# Fitting a minibinder to the IPT/TIG domain of CAMTA2

An exposed β-strand poses two chemical problems: its backbone needs hydrogen-bond partners, and its mixed greasy and charged side chains need compatible neighbors. Here a 75-residue minibinder meets such a site on the IPT/TIG domain of human calmodulin-binding transcription activator 2 (CAMTA2). None of these binders has been made or tested; all structures and binding effects are predictions.

Target sequence: DFSPEWSYPEGGVKVLITGPWTEAAEHYSCVFDHIAVPASLVQPGVLRCYCPAHEVGLVSLQVAGREGPLSASVLFEYR

Starting binder: QTAEEFIDENFDDEDDAEVSEEAVAAFLRLLKKEGGGSSIAGQSAKSLKETYRKTGKDKISFKEWLKNFYKAFMQ

Predicted starting complex, target first:
Amino acid sequence: DFSPEWSYPEGGVKVLITGPWTEAAEHYSCVFDHIAVPASLVQPGVLRCYCPAHEVGLVSLQVAGREGPLSASVLFEYR
Amino acid sequence: QTAEEFIDENFDDEDDAEVSEEAVAAFLRLLKKEGGGSSIAGQSAKSLKETYRKTGKDKISFKEWLKNFYKAFMQ
Repeated sequence: DFSPEWSYPEGGVKVLITGPWTEAAEHYSCVFDHIAVPASLVQPGVLRCYCPAHEVGLVSLQVAGREGPLSASVLFEYR
Repeated sequence: QTAEEFIDENFDDEDDAEVSEEAVAAFLRLLKKEGGGSSIAGQSAKSLKETYRKTGKDKISFKEWLKNFYKAFMQ
């Protein structure tokens, strides 16, 4: 199954994102379309965030820092 | 069998231990079954190995890194 990761519209689903995340002083966030939520660096290479509430549909998800986007976007779905 | 027990049984504490992609894939299958409503964007055995290689390898063992990943996923 290659469906995108998904949540109910109420949000609050835990999302882990791997990547080159190593800077403890960075202010990482997860950006769901236009909505940014804070992301915690739980260990080298792993961020955790909780998705926001959103209407049903597909959104883009990417990691951002102090100066803007740090990753490409992937799809995330509200069902 | 829990994904945490799987880590203990299938991965070596030593820094230079070879990491089996098959074992990591099995861990991810167990983790997704155990984890309920948590989500992992874009995870594969290869991506976890590569992430560890780039970010954690000089700091902690892969076994310990996976235990932390498990805790983050489950908590």

Initially, binder S39 and A41 pair with the target backbone around K14 and L16. The binder's third helix lies against target T18, P20, T22, P44 and G45, while its fourth covers L16, V42, Q43 and V46. Each design applies swaps to the template, the best binder so far.

## G42→I

Predicted affinity following G42→I turns out far higher. Glycine in this binder strand makes no steady contact, whereas isoleucine rests against target V15 and pairs with the backbone of L16 and T18. Binder S39 gives up its hydrogen bonds to target E5 and K14. A greasy, β-branched residue probably both steadies the strand and covers nonpolar surface. This becomes the template.

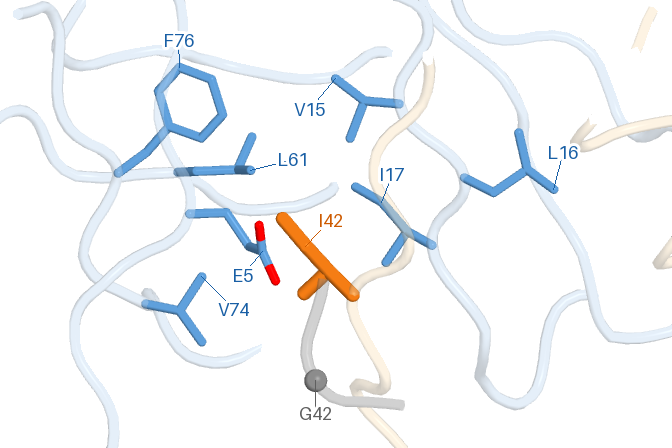
G42→I, with the old residue gray, the new orange, and target residues including V15, L16 and I17 blue. The close-ups each come from a single predicted structure, whose polar contacts are dashed; the text goes by what most predictions agree on, which may be fewer bonds.

## G37→E, S38→K, I40→A and A41→I

This variant's affinity is estimated to be slightly higher than the template's. In the binder loop, E37 gains a hydrogen bond to target Y8, and K38 pairs with the backbone of target K14. In the strand, A40 keeps its backbone pairing but releases target V13 and F76, while the I41 backbone bonds to target E5. Binder I42 now reaches target I17, L61 and V74. No swap can be credited alone, and all carry forward.

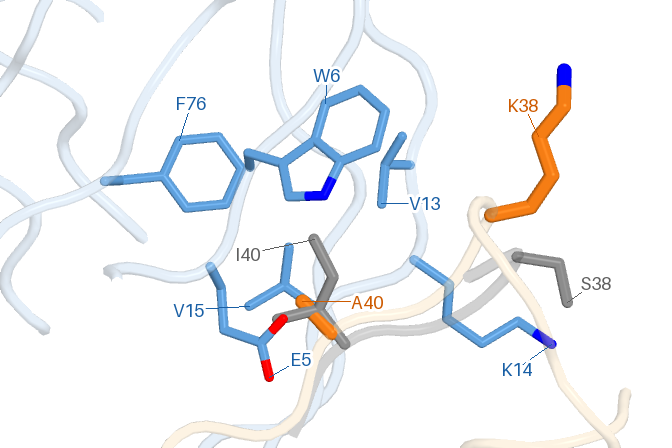
I40→A and S38→K beside target E5, V13, K14 and F76.

## S39→V

The S39→V variant shows reduced binding in the model. Valine leans on target K14 and L16, where the strand's serine made little contact, but binder A72 and F73 lose target L16. The strand may be gaining contact at the fourth helix's expense. The template stays.

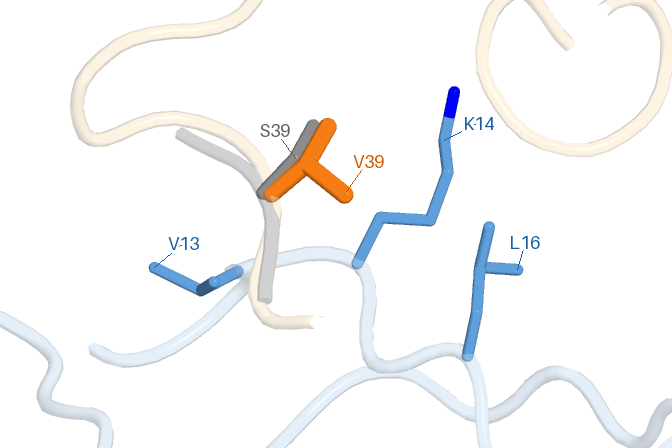
S39→V beside target V13, K14 and L16.

## S39→V, T55→V, K59→L and F73→A

Together, these swaps are expected to strengthen the complex. In the third helix, V55 keeps threonine's packing without its hydrogen bond to target P44, and L59 adds nonpolar contact with that proline. Binder A73 retains phenylalanine's contacts with target K14 and L16, while V39 only grazes the target. A smaller residue 73 might make valine tolerable, though this is not isolated. The whole set enters the template.

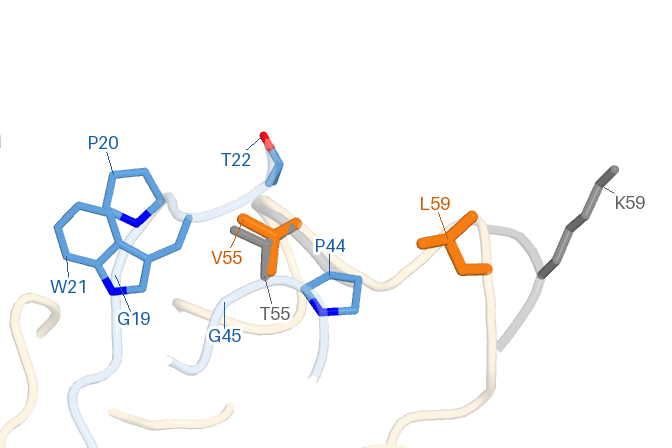
T55→V and K59→L near target P20, T22 and P44.

## D13→E, Q43→S, S47→N and E64→Q

The computed verdict on these swaps is slightly stabilizing for binding. Binder Q43 has by now drifted to the fringe of target T18, and serine restores a hydrogen bond from this loop, plausibly because its short polar side chain suits threonine. Binder N47 only brushes T18, and E13 and Q64 make no steady contact. This is the new template.

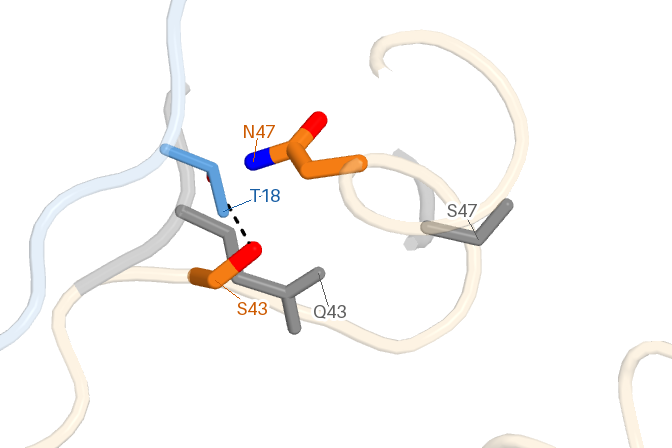
Q43→S and S47→N around target T18.

## A40→L, I41→H, W65→L and Q75→W

Were the binder to take on these swaps, the predicted result would be a large loss of binding. L40 reaches target V13 and F76, but H41 largely lets go of target L16, and terminal W75 adds little. L65 loses tryptophan's packing against target Q43 and V46 and its hydrogen bond to P44, which a leucine side chain cannot donate. Any of these may contribute, and none is kept.

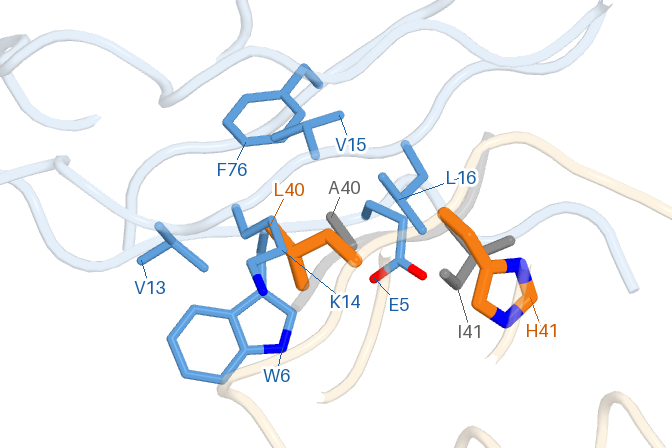
A40→L and I41→H near target V13, L16 and F76.

## V39→S, A40→S, G56→A and A73→F

Modelled affinity following these swaps turns out lower. S40 adds a hydrogen bond to target E5, S39 and A56 remain peripheral, and F73 repeats alanine's contacts. Binder I41 loses target L16. Polarity beside target V15 or bulk at binder position 73 could be responsible. The template is retained.

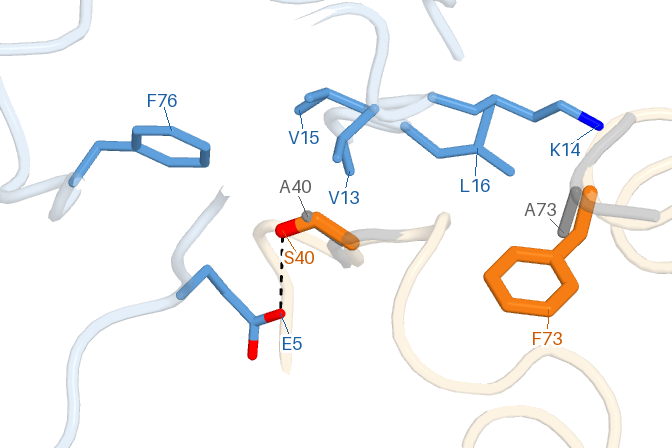
A40→S and A73→F near target E5, V15 and L16.

## I41→V

The I41→V variant's affinity is estimated to be close to the template's. The shorter side chain mostly withdraws from target L16, while binder I42 picks up target V74, perhaps compensating. Isoleucine stays.

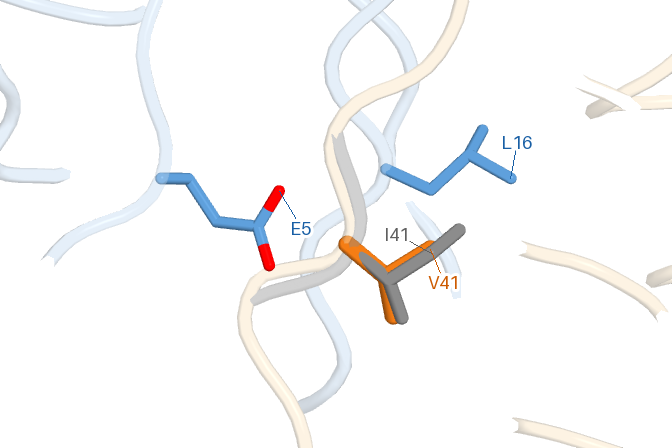
I41→V beside target E5 and L16.

## K38→I

The K38→I variant shows essentially unchanged predicted binding. Both loop residues bond to target K14 through the backbone, which likely explains why the charge is dispensable. The template keeps lysine.

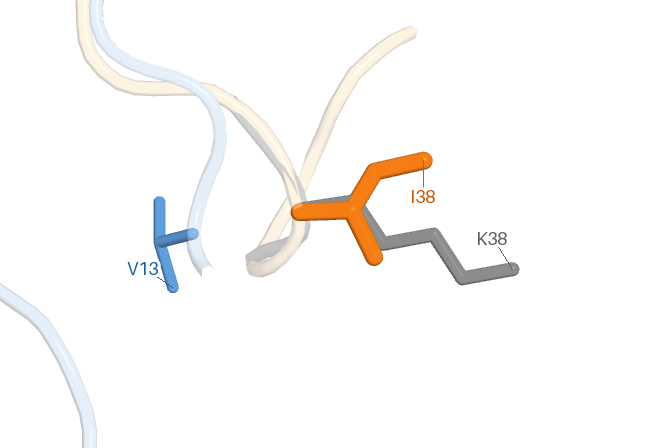
K38→I beside target V13.

## E37→W

E37→W is expected to leave the complex about as stable as before. Glutamate already lies against the rings of target W6 and Y8, and the larger tryptophan finds the same partners. The swap is not adopted.

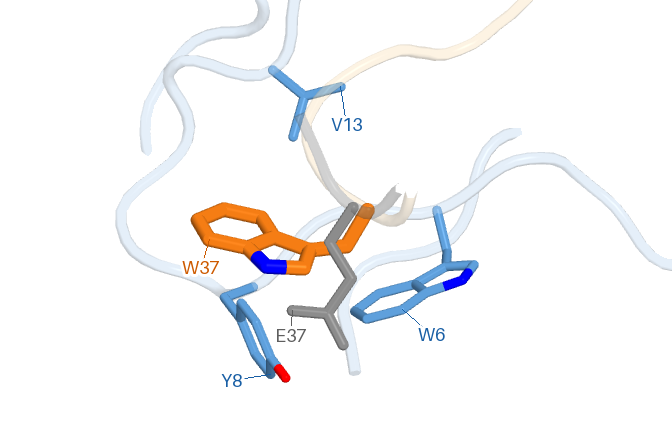
E37→W beside target W6 and Y8.

## E37→F, A40→E, I41→H and V55→I

The computed verdict here is strongly destabilizing for binding. E40 abandons backbone pairing with target K14 and L16 and moves to S3, P4 and W6. F37 loses the target's aromatic patch, and the salt bridge between binder K32 and target E5 breaks, although H41 and I55 stay in contact. Repulsion between E40 and target E5 may displace the strand, but the swaps are not separated. All are discarded.

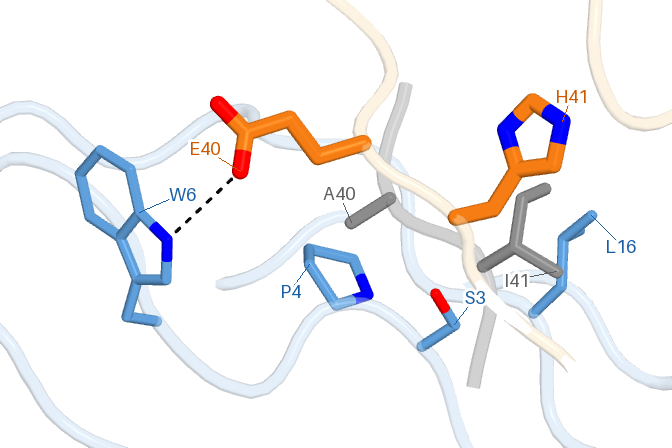
A40→E and I41→H near target S3, P4, W6 and L16, with the old binder laid onto the new pose.

## K38→S, V39→S, I42→G and A73→Y

With these swaps, the binder would be predicted to lose affinity. G42 surrenders packing against target E5, I17 and L61, along with its backbone pairing. Binder S38 also stops pairing, while S39 and I41 take over, suggesting a shifted strand. Y73 keeps alanine's contacts. The result fits the earlier gain from I42 alone, and the template stands.

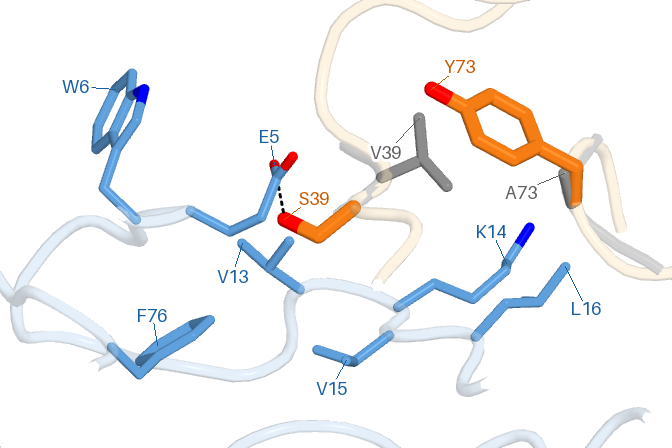
V39→S and A73→Y near target E5, K14, V15 and L16.

## A73→W

Predicted affinity following A73→W turns out lower. Tryptophan keeps the helix's contacts with target K14 and L16. Binder V39 now presses on those residues too, while K38 loses its backbone bond and I41 its hold on L16. The large ring seems to disturb the binder strand, so alanine stays.

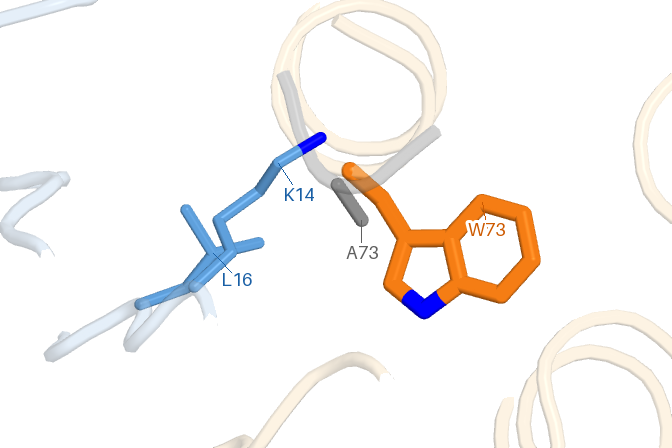
A73→W beside target K14 and L16.

## D12→S, E13→D, I41→V and S43→G

This variant's estimated affinity is near the template's. Binder positions 12 and 13 remain out of contact. V41 trades packing against target L16 for a backbone bond to E5. G43 loses serine's bond to target T18, but binder I42 and L48 add contacts there, possibly offsetting it. Nothing carries forward.

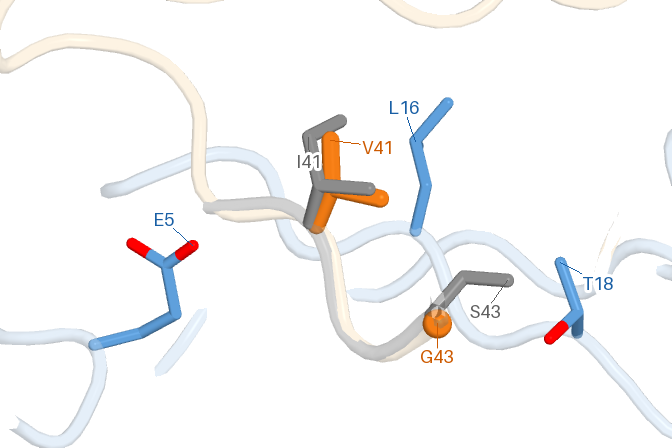
I41→V and S43→G near target E5, L16 and T18.

## K38→Y

The K38→Y variant shows about the same modelled binding. Tyrosine preserves lysine's backbone bond to target K14 without adding contacts, and binder A73 slips off target L16 at no evident cost. The template is unchanged.

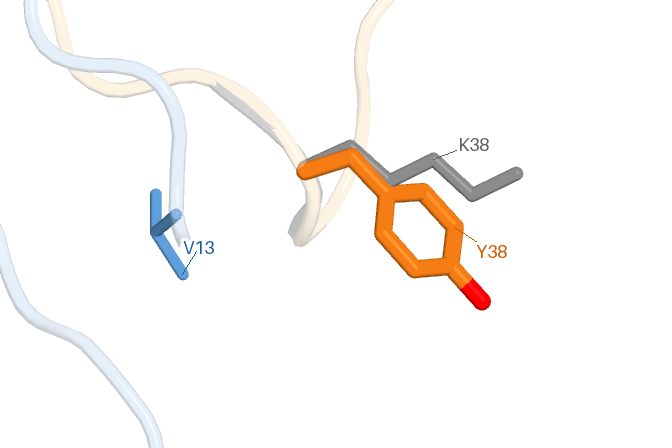
K38→Y beside target V13.

## The resulting binder

The best design is the template completed by D13→E, Q43→S, S47→N and E64→Q, and it is predicted to bind far better than the start. It also carries G37→E, S38→K, S39→V, I40→A, A41→I, G42→I, T55→V, K59→L and F73→A.

Final binder: QTAEEFIDENFDEEDDAEVSEEAVAAFLRLLKKEGGEKVAIISSAKNLKETYRKVGKDLISFKQWLKNFYKAAMQ

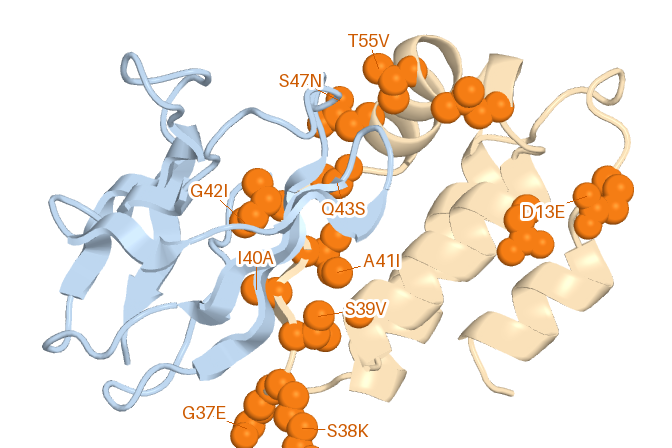
The final complex, with the target pale blue, the binder pale orange, and side chains that differ from the start as orange spheres.

## What this target wants

The predictions favor a binder whose positions 38, 40 and 42 pair with the backbone of target K14, L16 and T18. The clearest gain is hydrophobic, β-branched isoleucine at 42, which ends up against target I17 and L61. Alanine appears to suit position 40, although that evidence comes only from combined swaps. Position 37 accepts glutamate or tryptophan, 38 takes varied side chains, and 41 takes isoleucine or valine.

On the helices, the favored binder sets nonpolar V55 and L59 against target P44, and aromatic W65 and F69 over target V46, with a small residue at 73. The predictions argue against glycine at 42 and bulk at 73 and, less certainly, against large or polar residues at 40 or giving up W65.